Antibody Fv designs against a bacterial helix-turn-helix domain protein

The target is a bacterial helix-turn-helix domain protein, with the sequence: MIKCHFSRILGEKKLKVAEVARETGINKNTLHRLYNETATRVELDVIEKLCKYLDVEIGELLEIQGTD

The starting antibody Fv, numbered sequentially along each chain, is: VH: QVQLQQSRAELARPGASVKMSCKASGYTFTKYIMQWVKQRPGQALEWIGYIFLLLDIKKNNQKFKDKATLTADKSSSTAYMQLSSLTSDDSAVYYCARSGQGEVYWGQGTTLTVSS VL: DIVLTQSPAILSVTPGDSVSLSCRASQSIEDILHWYQQRSHESPRLLITYATMLISGIPSRFSGNGSGTDFTLNINSVETEDFGMYFCQQILEEPLTFGGGTKLEIK

Modelled complex:
């Protein structure tokens, strides 16, 4: 299962989804789905933009939660 | 310490053009938005537009589309704004400001006076 | 464009008074609003981001509240360095418009 850490990262940085959407050009609903952990897919360019914007690695944004 | 050093006051004639600069230091120039704001004496602030080099984004207020041209030079960490076809309405203080991610840092302003 | 209406235009007070400055948006801007102070002949200074979050280094006598369309900047026990202009700015959508300002002046 993949855990999306977008909401935690925004909370730590005290950022708002609406401003992130405006500043990155990413569709606001796409970001809300990542924030609320209801997304089932994501475009690779969205991942790239968010990682650049938030200054995080892909593995910090999206984590495969293992079994052991 | 974020610092934005703007170019000197300008005096211009109607119909001319001027190009102002904003030199940034104390942060990674390309990672943050650089915006420009106009303020006529005793008046409110007007948003002109911005450049965000990290994501290759440039935005302009439609009101200033034919008036202001925004550029930037990564190698010198300097943002530029050119104002064209000057009229007396362009007489104002112009600020650059580094913004984004809940923070805003302002330059000291460049005063433009347009007179015949 | 989103219009921000600030009131009152001028607020005359004595140091030690507590005041509230209003900013109203023409449509919902959520909580995506900045408050600025501008002293005479100075650049603007960011006081509050996202309507309520006090910027590091700003005195705790400043606070903000509101969301949607109605926002307030509060100054508890005004000090002499607080006189000047106060502006709100919405940062939800471009153009990133400012309010007309409130001048805080000594009575």
């Amino acid at each position: 299962m993949i855990k999306c850490h977008f909401s935690r990262i925004l909370g730590e940085k005290k950022l708002k989804v609406a401003e992130v959407a405006r500043e990155t050009g990413i569709n606001k609903n796409t970001l809300h789905r990542l924030y609320n952990e209801t997304a089932t897919r994501v475009e690779l360019d969205v991942i790239e933009k968010l990682c650049k914007y938030l200054d995080v690695e892909i593995g910090e944004l999206l984590e495969i939660q293992g079994t052991d | 310490q974020v610092q934005l050093q703007q170019s000197r006051a300008e005096l211009a004639r109607p119909g001319a053009s001027v190009k102002m600069s904003c030199k940034a230091s104390g942060y990674t120039f390309t990672k943050y938005i650089m915006q420009w704001v106009k303020q006529r004496p005793g008046q409110a602030l007007e948003w002109i537009g911005y450049i965000f080099l990290l994501l290759d984004i440039k935005k302009n207020n439609q009101k200033f589309k034919d008036k202001a041209t925004l550029t930037a030079d990564k190698s010198s960490s300097t943002a530029y704004m050119q104002l064209s076809s000057l009229t007396s309405d362009d007489s104002a203080v112009y600020y650059c400001a580094r913004s984004g991610q809940g923070e805003v840092y302002w330059g000291q302003g460049t005063t433009l006076t347009v007179s015949s | 464009d989103i219009v921000l209406t600030q009131s009152p235009a001028i607020l005359s007070v004595t140091p030690g008074d507590s005041v509230s400055l209003s900013c109203r948006a023409s449509q919902s801007i959520e909580d995506i609003l900045h408050w600025y102070q501008q002293r005479s002949h100075e650049s603007p200074r960011l006081l509050i981001t996202y309507a309520t979050m006090l910027i590091s280094g700003i005195p705790s006598r400043f606070s903000g509240n509101g969301s949607g369309t109605d926002f307030t900047l509060n100054i508890n026990s005004v000090e002499t360095e607080d006189f000047g202009m106060y502006f709100c700015q919405q940062i939800l959508e471009e153009p990133l418009t400012f309010g007309g300002g409130t001048k805080l002046e000594i009575k």

All structures and binding outcomes here are computed predictions, and none has been tested by experiment.

Mutant 1. The sequence containing heavy-chain Tyr50→Ile and light-chain Leu96→Ile is predicted to bind more loosely than its parent, the starting design. Heavy-chain Tyr50, in CDR-H2, only grazes the target's Arg22, and isoleucine there makes no lasting contact. In CDR-L3, isoleucine rests against Arg22 as Leu96 did. Elsewhere, light-chain Glu94 loses its salt bridge to Arg22, and light-chain Tyr50 stops packing against the target's Glu19. The pair may disturb its neighbors, but the cost cannot be assigned to either substitution, and both are dropped.

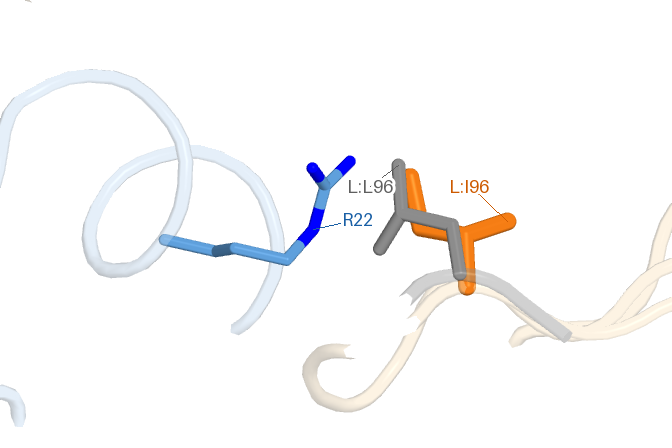
Light-chain Leu96→Ile beside the target's Arg22, with the old side chain in gray, the new one in orange and target residues in blue. Here and below, any dashes link polar atoms that lie close in one sampled model; a bond that most other predictions lack is treated as absent in the text.

Mutant 2. The predicted affinity of the light-chain Asp31→Tyr mutant falls behind that of the parent. Asp31, in CDR-L1, both packs against Lys16 in a target loop and forms a salt bridge with it. Tyrosine keeps the packing but has no negative charge to offer, and the adjacent light-chain Ile32 also loses touch with Lys16. This lysine seems better served by a carboxylate than by a larger neutral surface, so Asp31 stays.

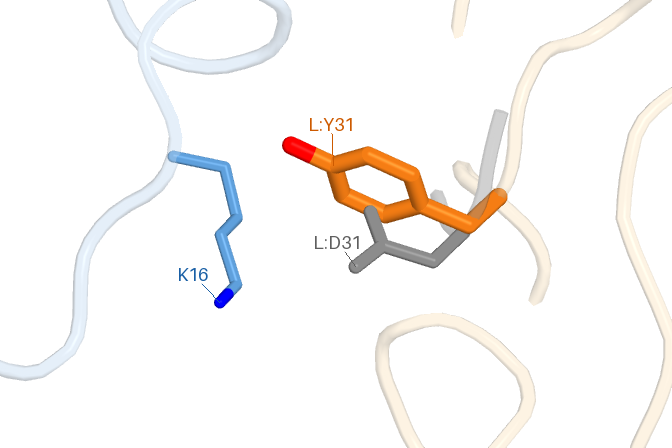
Light-chain Asp31→Tyr and the target's Lys16.

Mutant 3. With heavy-chain Gly102→Glu, predicted binding worsens sharply. Gly102, in CDR-H3, lies just within reach of the target's Glu19. The mutant cannot be placed on the target with confidence, so there are no new contacts to read. Plausibly the added side chain crowds the site and brings one negative charge up to another, or the loop needs a backbone shape that only glycine adopts easily. Glycine is retained.

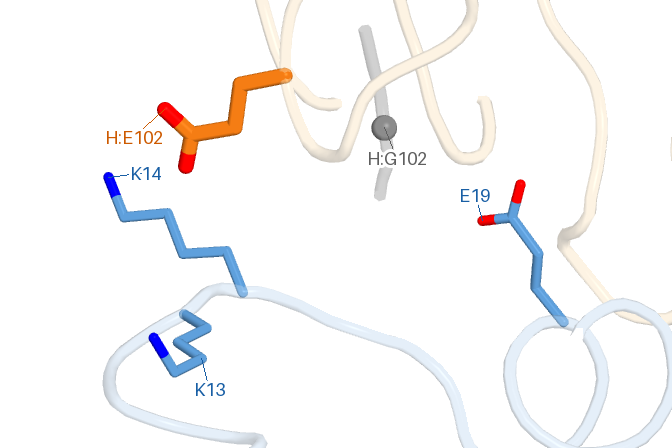
Heavy-chain Gly102→Glu laid onto the parent's pose, with the target's Lys13, Lys14 and Glu19.

Mutant 4. The sequence carrying light-chain Leu92→Ile binds more tightly in the prediction. Leu92, in CDR-L3, merely brushes the target's Ala18, Arg22 and Lys28, whereas isoleucine settles against Ala18. Heavy-chain Tyr50 also gains a hydrogen bond to Arg22. Leucine and isoleucine are the same size, but isoleucine branches closer to the backbone, which may suit the small methyl group that Ala18 presents from its helix. This mutant becomes the parent.

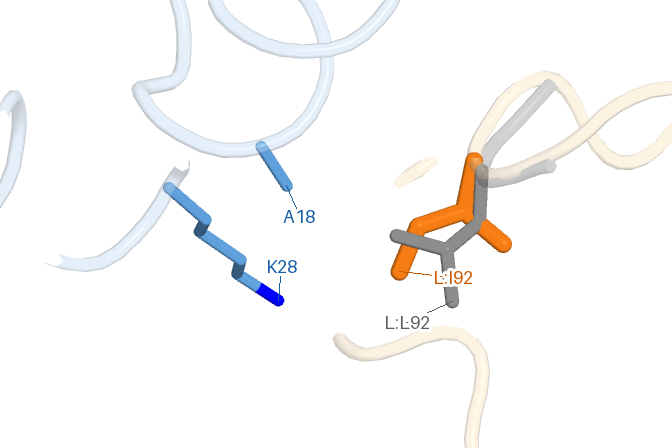
Light-chain Leu92→Ile with the target's Ala18 and Lys28.

Mutant 5. Set against the new parent, the light-chain Ile32→Leu mutant comes out ahead in predicted affinity. In the parent, this CDR-L1 residue packs only against the target's Lys16, while leucine reaches Ala18 and Glu19 as well. The backbones of heavy-chain Gln101 and Gly102 gain hydrogen bonds to Glu19, although the bond from heavy-chain Tyr50 to Arg22 disappears. Leucine, branching farther out, appears to fit better where the target's loop meets its helix. The swap is the reverse of the previous one, a reminder that the choice between isomers depends on local shape. Leu32 is carried forward with Ile92.

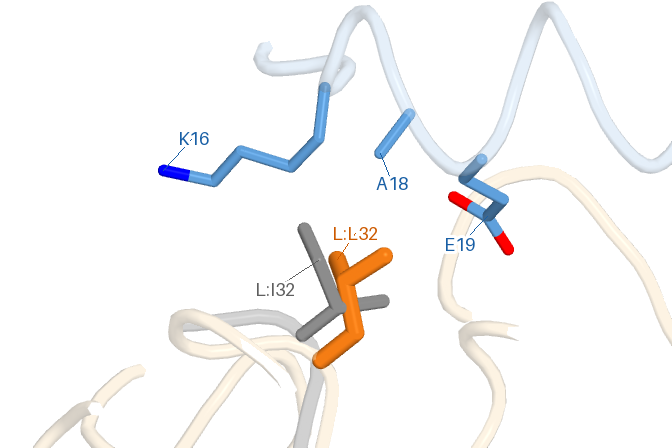
Light-chain Ile32→Leu with the target's Lys16, Ala18 and Glu19.

Mutant 6. Under light-chain Ile55→Met, predicted binding holds about level. Neither side chain at this CDR-L2 position makes sustained contact with the target. Belonging to a CDR does not guarantee a place in the interface, and exchanging one hydrophobic residue for another here probably changes little that the target encounters. The parent is unchanged.

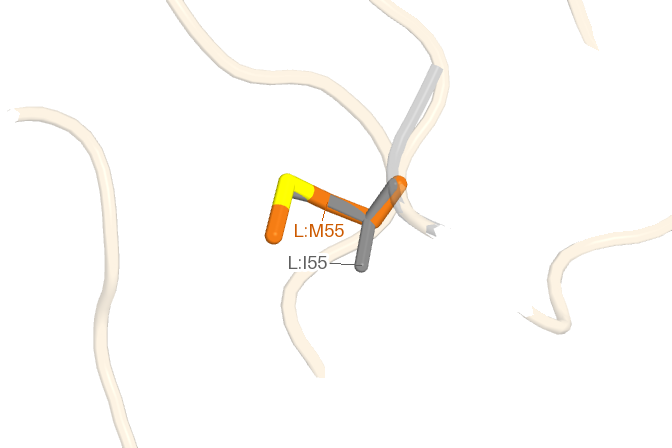
Light-chain Ile55→Met, with no target residue close enough to be drawn.

Mutant 7. The sequence containing heavy-chain Lys58→Leu is expected to bind about as tightly as the parent. This CDR-H2 position stays clear of the target with either residue. Removing a positive charge might seem helpful against a lysine-rich surface, but this one is probably too remote to matter. The substitution is not kept.

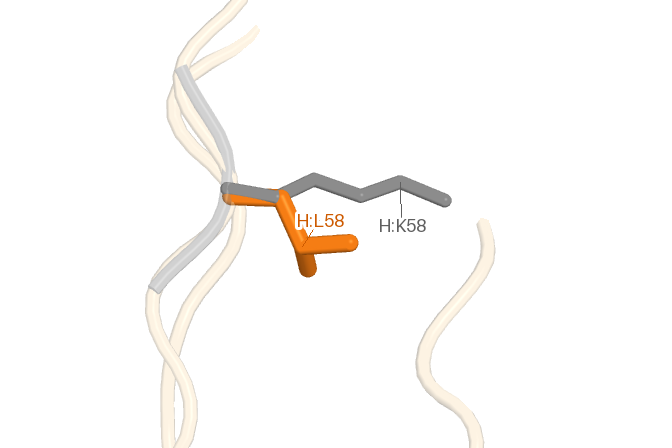
Heavy-chain Lys58→Leu, with no target residue near enough to appear.

Mutant 8. The computed affinity of the mutant combining light-chain Leu32→Ala and Tyr50→Phe falls far behind the parent's. Alanine gives up all of leucine's packing against the target's Lys16, Ala18 and Glu19. Phenylalanine, in CDR-L2, still lies against Lys16 and Glu19, but lacks the hydroxyl that hydrogen-bonded to Glu19. The losses spread: light-chain Asp31 no longer packs on Lys16, light-chain Ile92 leaves Ala18, and the backbone of heavy-chain Gln101 loses a hydrogen bond to the target's Glu23. Both substitutions trim atoms from the same patch and probably loosen it, though their shares cannot be separated. Both are discarded.

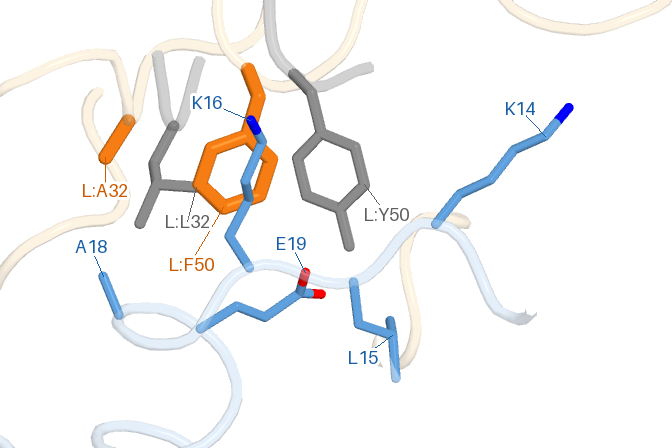
Light-chain Tyr50→Phe and Leu32→Ala with the target's Lys14, Leu15, Lys16, Ala18 and Glu19.

Mutant 9. For heavy-chain Leu55→Trp, modelled binding is much worse. Leu55, in CDR-H2, nestles among the target's helical residues Thr24, Lys49 and Lys52. Lysine has a long hydrocarbon stem beneath its charge, so it can make a good partner for leucine. The tryptophan mutant yields no reliable binding arrangement, and a likely explanation is that its rigid double ring is too large for the space. Leu55 remains.

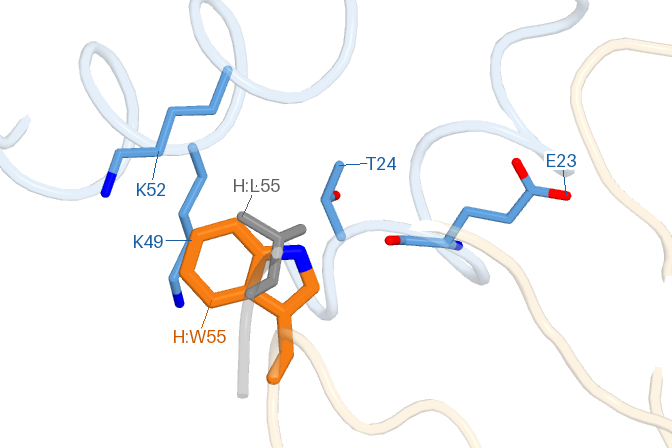
Heavy-chain Leu55→Trp with the target's Glu23, Thr24, Lys49 and Lys52.

Mutant 10. The sequence with heavy-chain Tyr50→Asp binds with essentially unchanged predicted tightness. Tyrosine only skims the target's Arg22, and the shorter aspartate forms no salt bridge or other steady contact. Heavy-chain Lys59 gains a hydrogen bond to the backbone of Arg22, but also brings its positive charge close to that of the arginine. Meanwhile, heavy-chain Gln101 loses its backbone hydrogen bond to the target's Glu19. These changes may roughly cancel, and they show that an opposite charge in the neighborhood need not find its partner. The parent stands.

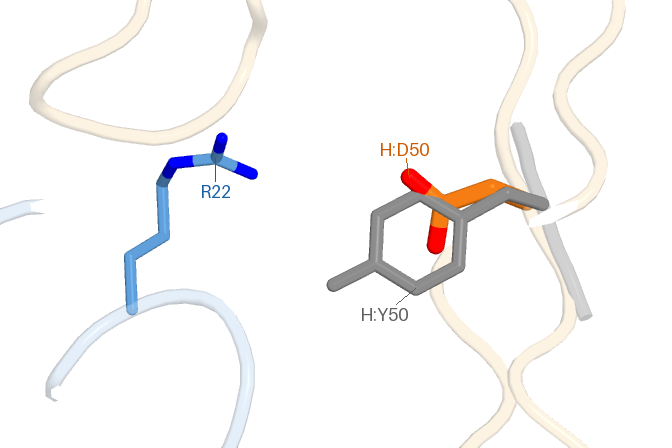
Heavy-chain Tyr50→Asp and the target's Arg22.

Mutant 11. In predicted affinity, the light-chain Ile91→Phe mutant trails the parent. Ile91, in CDR-L3, hydrogen-bonds to the target's Arg22 through its backbone. Phenylalanine preserves that bond and adds packing against Glu19, while light-chain Asp31 loses its packing against Lys16. The contacts alone do not clearly explain the decline, though the ring may shift nearby residues or screen the Glu19 carboxylate without offering it a hydrogen bond. Ile91 is retained.

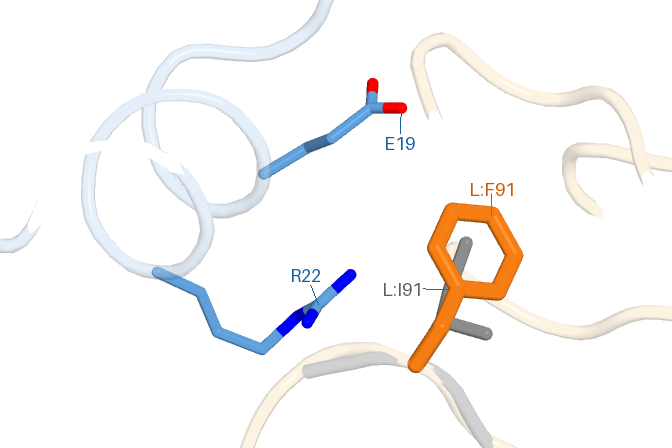
Light-chain Ile91→Phe with the target's Glu19 and Arg22.

Mutant 12. When heavy-chain Gly100→Phe and Glu103→Lys are made together, predicted binding improves. Both lie in CDR-H3. Gly100 has only glancing contact with the target's Glu19 and Glu23, whereas phenylalanine packs against the target's Tyr53. Position 103 makes no regular contact as either glutamate or lysine. The gain comes even though heavy-chain Lys31 loses its salt bridge to the target's Asp55 and heavy-chain Gln101 loses its backbone hydrogen bond to Glu19. The new aromatic packing is the visible candidate, but the charge reversal could act at a distance or through loop shape, and neither is tested alone. Both substitutions pass into the new parent.

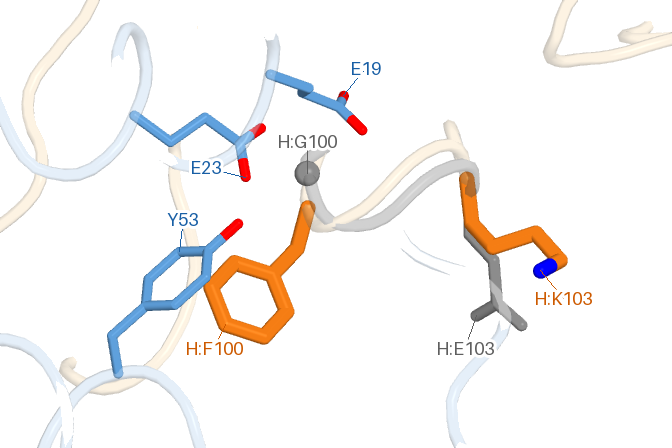
Heavy-chain Gly100→Phe and Glu103→Lys with the target's Glu19, Glu23 and Tyr53.

Mutant 13. The sequence containing light-chain Glu30→Thr and Tyr50→Asp is predicted to bind far more loosely. In the parent, Glu30 of CDR-L1 forms a salt bridge with the target's Lys28, and light-chain Tyr50 packs against Lys16 and Glu19 while hydrogen-bonding to the latter. No trustworthy complex emerges for the mutant. Threonine cannot supply the salt bridge, and aspartate would replace a ring and a hydrogen-bond donor with a negative charge near Glu19. Either change could be responsible, and neither is kept.

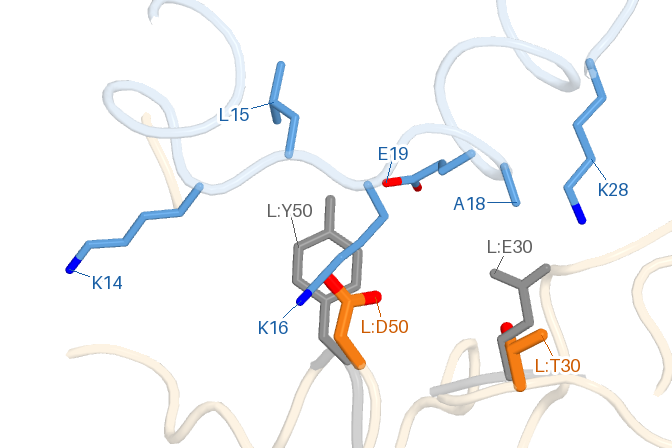
Light-chain Tyr50→Asp and Glu30→Thr laid onto the parent's pose, with the target's Lys14, Leu15, Lys16, Ala18, Glu19 and Lys28.

Mutant 14. The modelled affinity of the heavy-chain Phe52→Asp mutant lags far behind the parent's. Phe52, in CDR-H2, lies against the target's Glu23 and Tyr53, bridging two helices. With aspartate, the position of the antibody on the target becomes uncertain. The substitution presumably does harm in two ways, removing a broad nonpolar surface and setting a carboxylate beside Glu23. Phenylalanine stays.

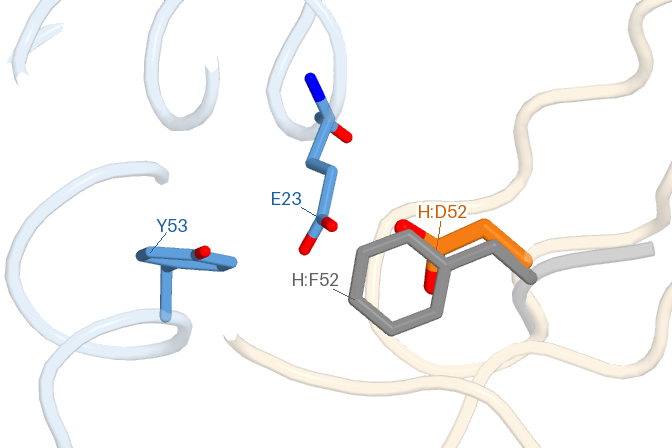
Heavy-chain Phe52→Asp with the target's Glu23 and Tyr53.

Mutant 15. With heavy-chain Tyr50→Asn, predicted binding is about the same. Tyrosine's faint contact with the target's Arg22 vanishes, and light-chain Glu94 loses its salt bridge to that arginine. Taken with the aspartate mutant, this suggests that heavy-chain Tyr50 contributes little directly. The same salt bridge is lost in mutant 1, so its loss alone is unlikely to explain the decline predicted there. The parent is kept.

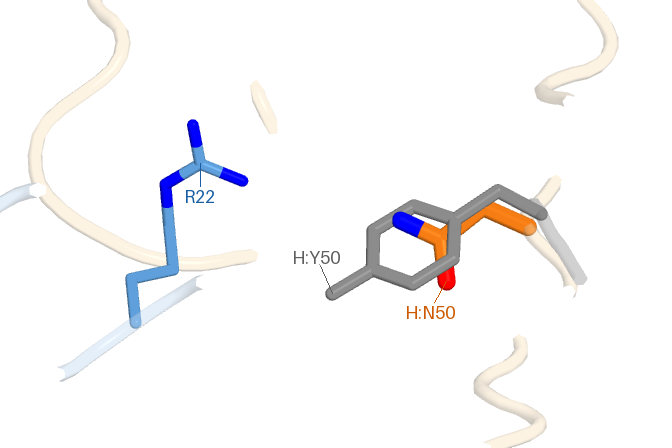
Heavy-chain Tyr50→Asn and the target's Arg22.

The best design overall is mutant 12, which carries light-chain Ile32→Leu and Leu92→Ile together with heavy-chain Gly100→Phe and Glu103→Lys. It is predicted to bind far better than the starting design, with a confidently modelled interface.

Its sequence is: VH: QVQLQQSRAELARPGASVKMSCKASGYTFTKYIMQWVKQRPGQALEWIGYIFLLLDIKKNNQKFKDKATLTADKSSSTAYMQLSSLTSDDSAVYYCARSFQGKVYWGQGTTLTVSS VL: DIVLTQSPAILSVTPGDSVSLSCRASQSIEDLLHWYQQRSHESPRLLITYATMLISGIPSRFSGNGSGTDFTLNINSVETEDFGMYFCQQIIEEPLTFGGGTKLEIK

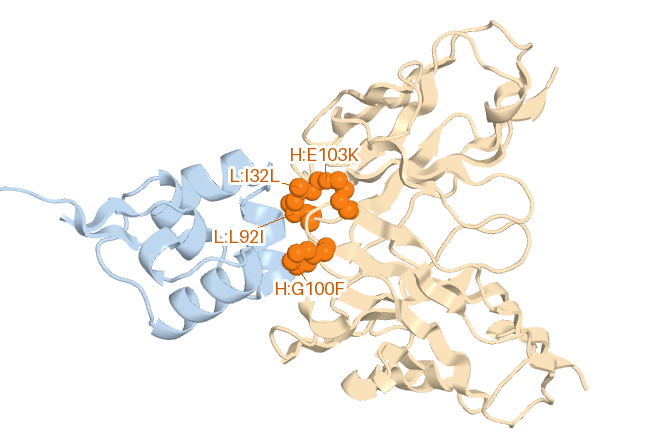
The whole final complex, with the target in pale blue, the antibody in pale orange and the side chains that differ from the start as orange spheres.

On the light-chain side, the predictions favor closely fitted aliphatic residues around the target's Ala18 and Glu19: leucine at 32, isoleucine at 92, and isoleucine over phenylalanine at 91. They favor an acid at light-chain 31 for the target's Lys16. Light-chain Tyr50, with its hydroxyl on the target's Glu19, and light-chain Glu30, paired with the target's Lys28, look worth keeping, although each is changed only alongside another residue. The target's Arg22 is held by light-chain Glu94, Leu96 and the backbone of Ile91, though the salt bridge appears dispensable in at least one mutant.

On the heavy-chain side, the predictions favor an aromatic ring at 52 against the target's Glu23 and Tyr53, and a moderately sized hydrophobic residue at 55 among the target's Thr24, Lys49 and Lys52. They also favor Phe100, which joins heavy-chain Gln101 against the target's Tyr53, when it is accompanied by Lys103. Heavy-chain 102 is best left as glycine, whose backbone bonds to the target's Glu19. Heavy-chain 50 and 58 and light-chain 55 tolerate the single substitutions tried, without predicted gain. What the predictions disfavor is placing acids beside the target's Glu19 or Glu23, forcing large rings into sites already well filled, and trimming the side chains that cover the target's Lys16, Ala18 and Glu19.